Designing an antibody Fv against a glyoxalase-like protein

The target is a glyoxalase-like domain-containing protein from Micrococcales: MQQITTVSTFVPAANEDGMQSQLRRIAERDVDLSGLARGGWALAHTATIPGPEGVMFVDTLTRTES

The starting Fv, with heavy (HC) and light (LC) chains each numbered sequentially: VH: QVQLVQSGAEMKKPGSSVKVSCKASGGSVNDYAIDWVRQAPGQGLEWMGGIFPGYGILKYAEKFQGRLTITADRATNTAYMELSSLRFEDTAIYYCAREKRRSSFNVGLAYWGQGTLVTVSS VL: DIVMTQSPLSLPVTPGEPASISCRSNQSLLLGNGINLLNWYLQRPGQSPQVLIYFASQRSPGVPDRFSGSGSGTDFTLKISRVEAEDVGVYYCMQSDFDTSTFGPGTKVDIK

Folding the sequences together gives this model.
Amino acid sequence: MQQITTVSTFVPAANEDGMQSQLRRIAERDVDLSGLARGGWALAHTATIPGPEGVMFVDTLTRTES
Amino acid sequence: QVQLVQSGAEMKKPGSSVKVSCKASGGSVNDYAIDWVRQAPGQGLEWMGGIFPGYGILKYAEKFQGRLTITADRATNTAYMELSSLRFEDTAIYYCAREKRRSSFNVGLAYWGQGTLVTVSS
Amino acid sequence: DIVMTQSPLSLPVTPGEPASISCRSNQSLLLGNGINLLNWYLQRPGQSPQVLIYFASQRSPGVPDRFSGSGSGTDFTLKISRVEAEDVGVYYCMQSDFDTSTFGPGTKVDIK
């Protein structure tokens, strides 16, 4: 049976001081996805929802139930 | 707002088992990593294992593999640990602790239960 | 499992002076993206542990800037630029890789 979960990550819009904040948020998302991968979850799709304050990443992951 | 309330103190004999409960409020146990940490008298913190129920992820320290079972019940919003084949050196305060951020790993155990004293003696 | 050590295990301090605590891992905690999976906690007397630093160098919200973390790979340091009376307690480093977590043995910081 295929299990499905989602992980949402907000990455704020860049400004002169915000580029490093963006890169940090992306690196933190990578850590979360790596933890899920270690738990048997595979990234199936990433959707983005852009807005004036930044971009929301919505990651859909799947796992085959054993 | 976030609160973890643990079951009461236990007196156990060597070779028996103990089951400690950790009832959560201020968020579903399904959405957070919940870890078990013990502290023997006069000693430091020792991580035992953890569960992320929503992701179906279980982790155990090697030392406790085979003796420790961690579970969670979404309906009662309660996490449990059960430690079997108890020894004198298992005498400790057992804590449950919850990750700070929803759906996240490794940013810190921000909320802790009050602790459950388990005493193993003959 | 990863082995964590700390030095010193006991650290008497004078308020207003700096303090430094070392933490060492027997395996690298550095990920390919540059993040170190190393956190610092303070357990004040009679209180639950409080996370101070995550990812080796990031202060948790509300933590004073006199606390700083540094290091990478296997060697990490927590520094307190000017020790205050409320900083007494036991400081633990903790690795949290994707399989297990491990606390260091703790460093007891106390007023001289």

All structures and binding effects here are computed, and only experiments could confirm them.

1. Is any binding benefit predicted from HC G56D/I57W/F105Y with LC D99W? None, it's a large liability. In the template, the starting Fv, HC Gly56 hydrogen-bonds through its backbone to target Arg63, HC Ile57 rests on target Gly39, and HC Phe105 covers target Gly35 and Leu36. LC Asp99 forms a salt bridge with target Arg38, which tryptophan cannot do. The variant has no reliable pose, so blame cannot be assigned.

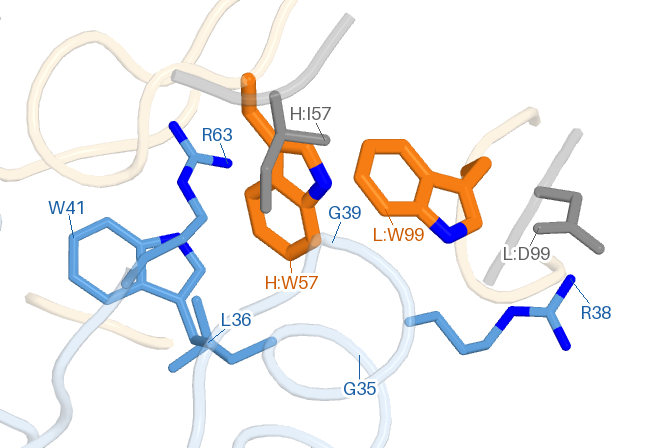
HC I57W and LC D99W near target Arg38 and Gly39, with old side chains gray, new ones orange and target residues blue. In every panel, a dashed line is a polar contact in that particular model; the text counts only contacts that most of the models share.

2. Is the HC G56P/S104T, LC F55Y/Q58F variant predicted to bind worse than the template? Yes, worse. Besides HC Gly56's backbone bond, the edits involve HC Ser104's hydrogen bond to target Asp32, LC Phe55's packing on target Glu28, and LC Gln58's on target Arg24. Proline restricts a backbone and might strain CDR-H2, but the pose is too uncertain to tell.

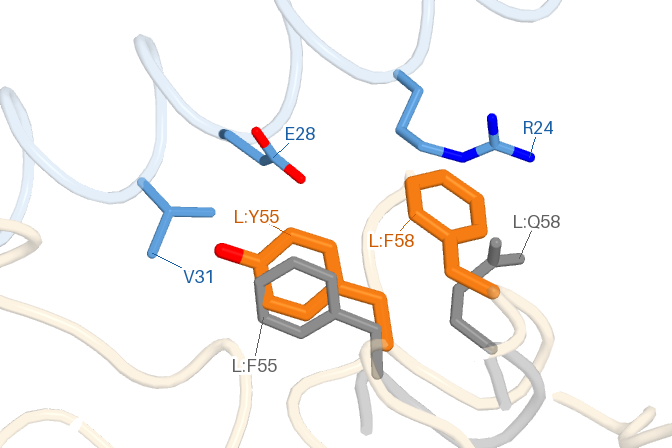
LC F55Y/Q58F beside target Arg24 and Glu28.

3. What happens to predicted affinity with HC N106Y and LC I35G? It falls. HC Asn106 only grazes target Val31, while LC Ile35 lies against target Ala27 and Val31. Glycine leaves no side chain to cover that hydrophobic patch, a plausible cost, though again no dependable pose emerges.

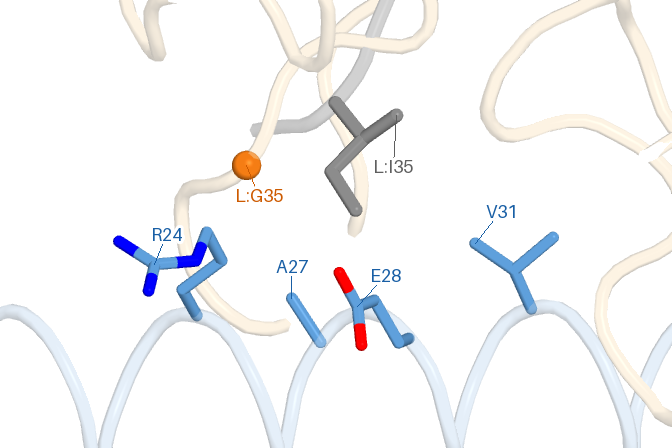
LC I35G beside target Ala27 and Val31.

4. Does LC L31F/N33K bring any benefit? Yes, a predicted benefit, and this becomes the template. In CDR-L1, Leu31 hardly reaches target Val31, whereas Phe31 spreads across the target helix at Asp30, Val31 and Ser34. LC Leu37 and Phe55 also close onto that valine. LC Lys33 gives up the asparagine's hydrogen bond to the backbone of target Ala27, and HC Ser104 loses its bond to target Asp32. Broader packing seems to outweigh both losses.

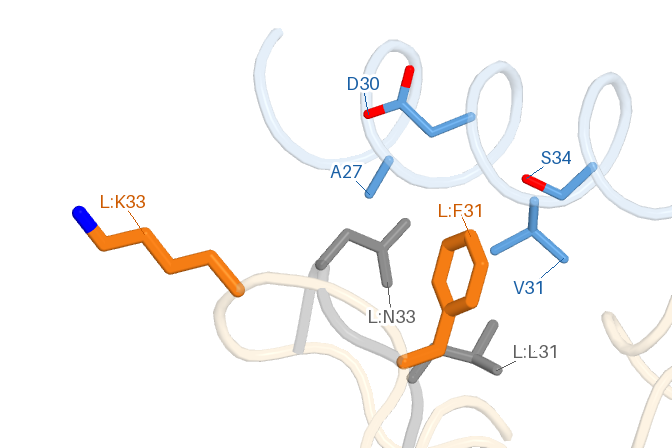
LC L31F/N33K with target Ala27, Asp30, Val31 and Ser34.

5. Does HC G56Y with LC F31Q bind worse than the template in the model? Yes, it does. HC Tyr56 keeps the backbone bond to target Arg63 and adds packing on target Gln3 and Trp41. LC Gln31, flexible and polar, holds none of the ring's contacts. The uncovered helix is the likelier cause.

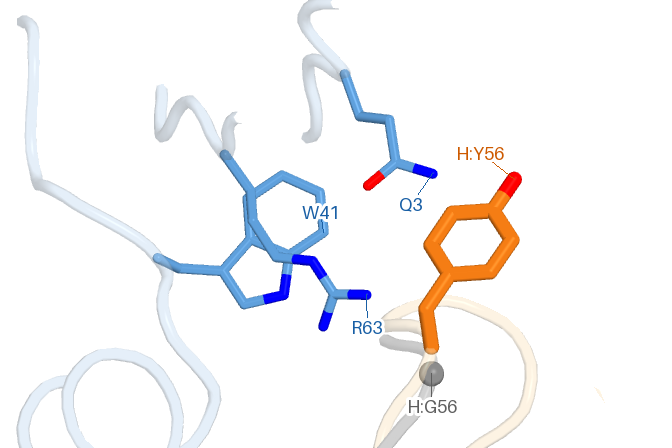
HC G56Y with target Gln3, Trp41 and Arg63.

6. How does predicted affinity change with HC G56Y/N106G/V107A and LC S60Y? It rises, and all four edits enter the template. HC Tyr56 lays its ring against target Gln3 and Trp41, although it and HC Tyr55 lose their backbone bonds to target Arg63. Trimming CDR-H3 removes HC Asn106's packing on target Val31 and HC Val107's faint touch on target Glu28. LC position 60 makes no stable contact either way. The HC tyrosine is the visible gain, but its share is not isolated.

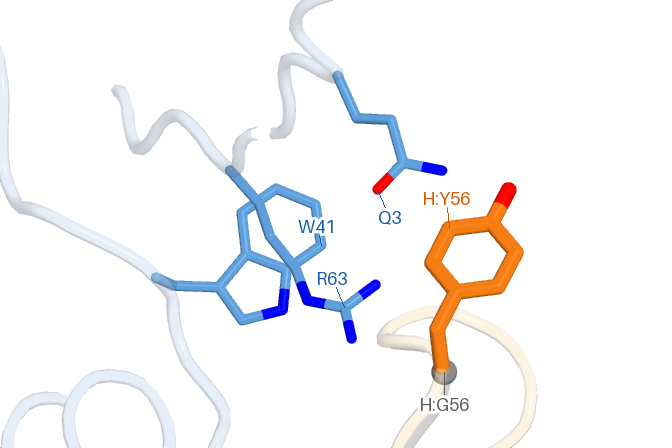
HC G56Y beside target Gln3, Trp41 and Arg63.

7. Is a benefit expected from HC Y56G/R101N/G106N with LC F31S? No, it's a heavy liability. HC Gly56 trades ring packing for its old backbone bond. HC Arg101, in CDR-H3, bridges target Glu28 and Asp32, and the short, neutral asparagine engages neither. LC Ser31 and HC Asn106 merely brush target Val31. Losing two rings and a charge together probably explains the size of the drop.

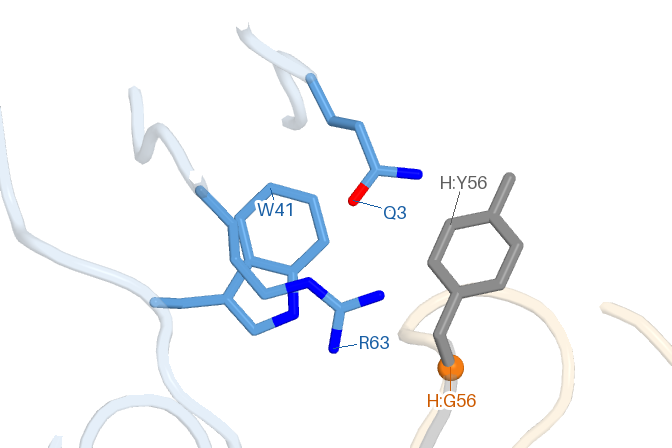
HC Y56G with target Gln3, Trp41 and Arg63.

8. Is HC Y56F/I57V with LC F31Y/F98L a worse predicted binder than the template? Yes, far worse. HC Phe56 keeps the tyrosine's packing, and LC Tyr31 exchanges contact with target Asp30 for a hydrogen bond to target Ser34. The shorter HC Val57 scarcely meets target Gly39. In CDR-L3, Phe98 spans target Val31, Ser34, Gly35 and Arg38, but leucine reaches only Ser34 and Arg38. Target glycines leave a flat surface that smaller side chains may fail to fill.

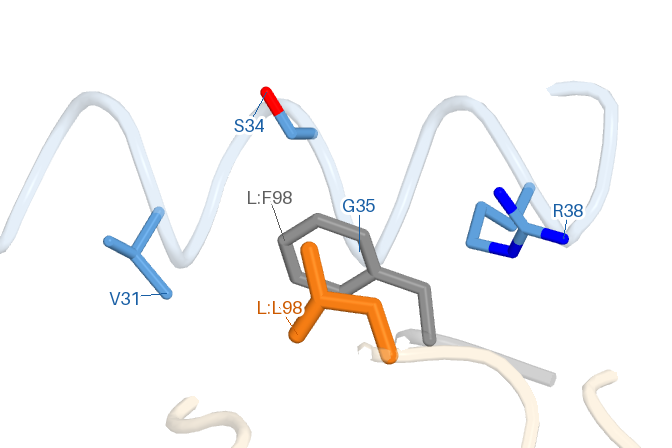
LC F98L against target Val31, Ser34, Gly35 and Arg38.

9. What do HC F105Y and LC F31W do to predicted affinity? It falls sharply. LC Trp31 keeps all three of the phenylalanine's contacts. HC Phe105 packs on target Asp32, Gly35 and Leu36, with a backbone bond to Asp32, while tyrosine loses all of this and just skims target Val31. The added hydroxyl may not fit there, though the bulkier tryptophan could contribute too.

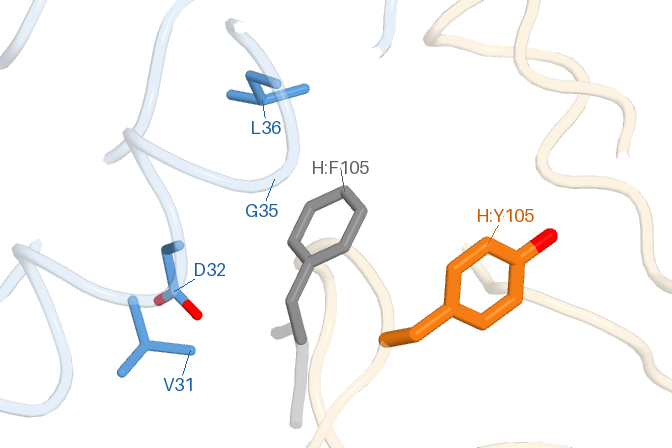
HC F105Y with target Val31, Asp32, Gly35 and Leu36.

10. Does the model find any benefit in HC Y56D with LC F98A? None, and the penalty is large. HC Asp56 gains a salt bridge and a backbone bond to target Arg63 but abandons target Gln3 and Trp41. LC Ala98 retains only target Arg38. An added charge pair apparently cannot repay the loss of two aromatic surfaces.

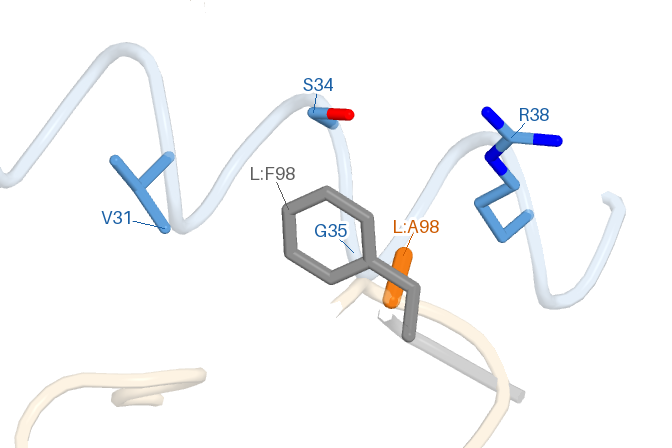
LC F98A with target Val31, Ser34, Gly35 and Arg38.

11. Is HC E99L with LC F31L expected to bind worse than the template? Yes, much worse. LC Leu31 keeps target Val31 but releases Asp30 and Ser34, suggesting that coverage matters beyond hydrophobicity alone. HC position 99 has no lasting target contact as either residue, yet it could act indirectly, and HC Tyr55, Ile57 and Arg101 each lose some packing.

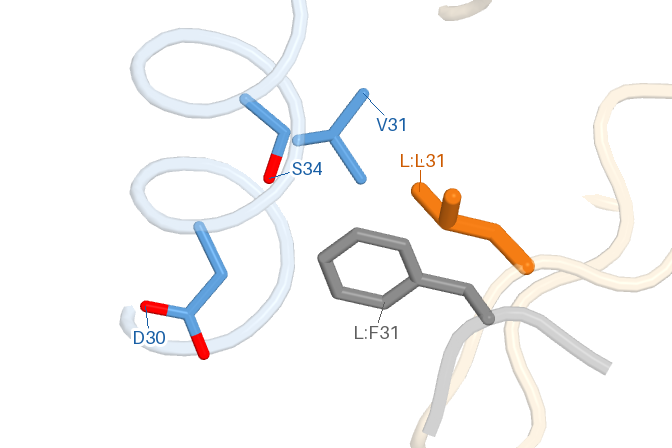
LC F31L beside target Asp30, Val31 and Ser34.

12. Which way does predicted affinity move with HC P53A/E99P? It rises, making this the template. Neither position holds the target before or after, and the only addition is LC Tyr54 packing on target Glu28. Removing a proline from CDR-H2 and adding one to CDR-H3 may adjust the loops, but the contacts do not explain the gain.

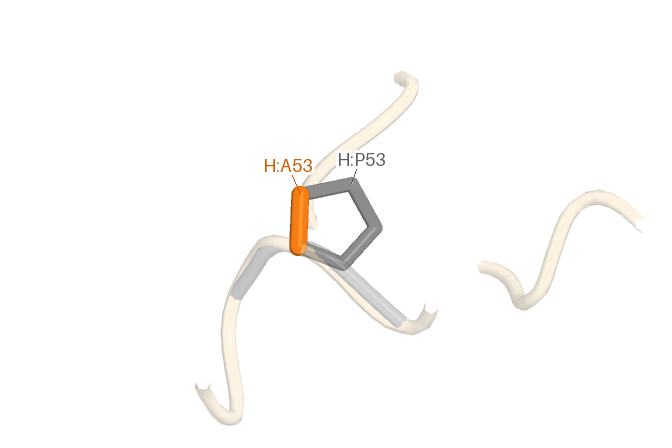
HC P53A, with no target residue near enough to draw.

13. Is there any predicted benefit from HC Y56G/R101N? None, it's a liability. HC Gly56 swaps packing on target Gln3, Trp41 and Arg63 for one backbone bond. HC Asn101 hydrogen-bonds to target Glu28, a seemingly poor substitute for two salt bridges, and HC Phe105 slips off target Leu36. The drop is smaller than in round 7, perhaps because LC Phe31 stays, though the templates differ.

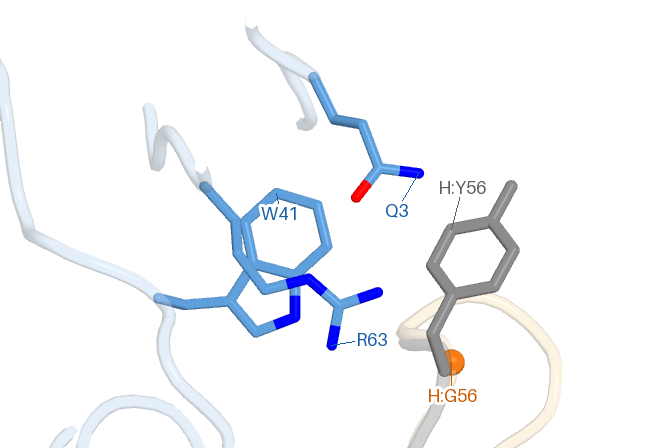
HC Y56G near target Gln3, Trp41 and Arg63.

14. Does HC F105Y/G106Y make a worse predicted binder than the template? Yes, by a wide margin. HC Tyr106 packs on target Val31, Asp32 and Gly35, where glycine hardly made contact. However, HC Tyr105 loses nearly all the phenylalanine's hold, as in round 9, and HC Arg101 loses its bridge to target Asp32. The new ring may displace its neighbors.

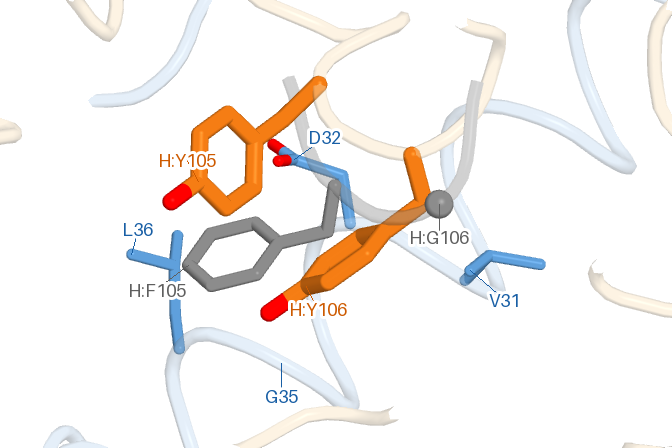
HC F105Y/G106Y with target Val31, Asp32, Gly35 and Leu36.

15. How does predicted affinity respond to HC D31R/R101H with LC F31D/Q58F? It falls. HC Arg31 makes a new hydrogen bond to the backbone of target Thr6, and LC Phe58 packs on target Arg24, which glutamine only grazed. But HC His101, shorter and mostly neutral, touches target Glu28 without either salt bridge. LC Asp31 all but leaves the helix, possibly repelled by target Asp30. The peripheral gains appear too small to compensate.

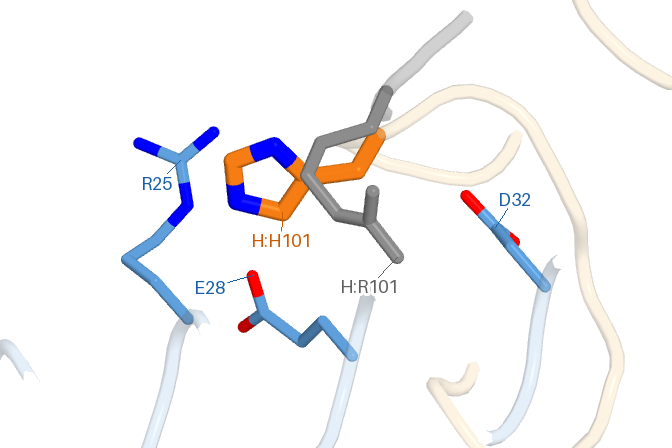
HC R101H with target Arg25, Glu28 and Asp32.

The best design comes from round 12 and carries HC P53A/G56Y/E99P/N106G/V107A and LC L31F/N33K/S60Y. It is predicted to bind far better than the start, with moderate confidence in the interface: VH: QVQLVQSGAEMKKPGSSVKVSCKASGGSVNDYAIDWVRQAPGQGLEWMGGIFAGYYILKYAEKFQGRLTITADRATNTAYMELSSLRFEDTAIYYCARPKRRSSFGAGLAYWGQGTLVTVSS VL: DIVMTQSPLSLPVTPGEPASISCRSNQSLLFGKGINLLNWYLQRPGQSPQVLIYFASQRYPGVPDRFSGSGSGTDFTLKISRVEAEDVGVYYCMQSDFDTSTFGPGTKVDIK

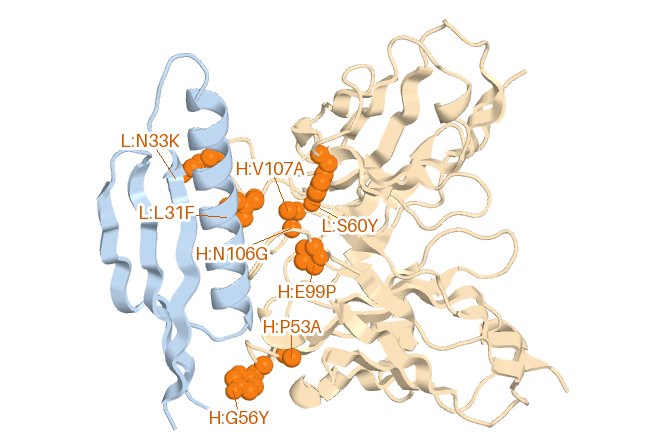
The final complex, with the target pale blue, the binder pale orange and side chains changed from the start as orange spheres.

What does this target want? The predictions favor phenylalanines along its helical face: LC Phe31 over target Asp30, Val31 and Ser34, LC Phe98 from Val31 to Arg38, and HC Phe105 over Asp32, Gly35 and Leu36. They favor aromatics at HC 55 and 56 around target Trp41, with HC Ile57 covering target Gly39. Complementary charges complete the interface, with HC Arg101 facing target Glu28 and Asp32, and LC Asp99 facing target Arg38.

They disfavor small or polar replacements for those rings, loss of the charge at HC 101, and tyrosine at HC 105 or 106. Since every round combines edits, these are patterns across variants, and no single edit's effect is established.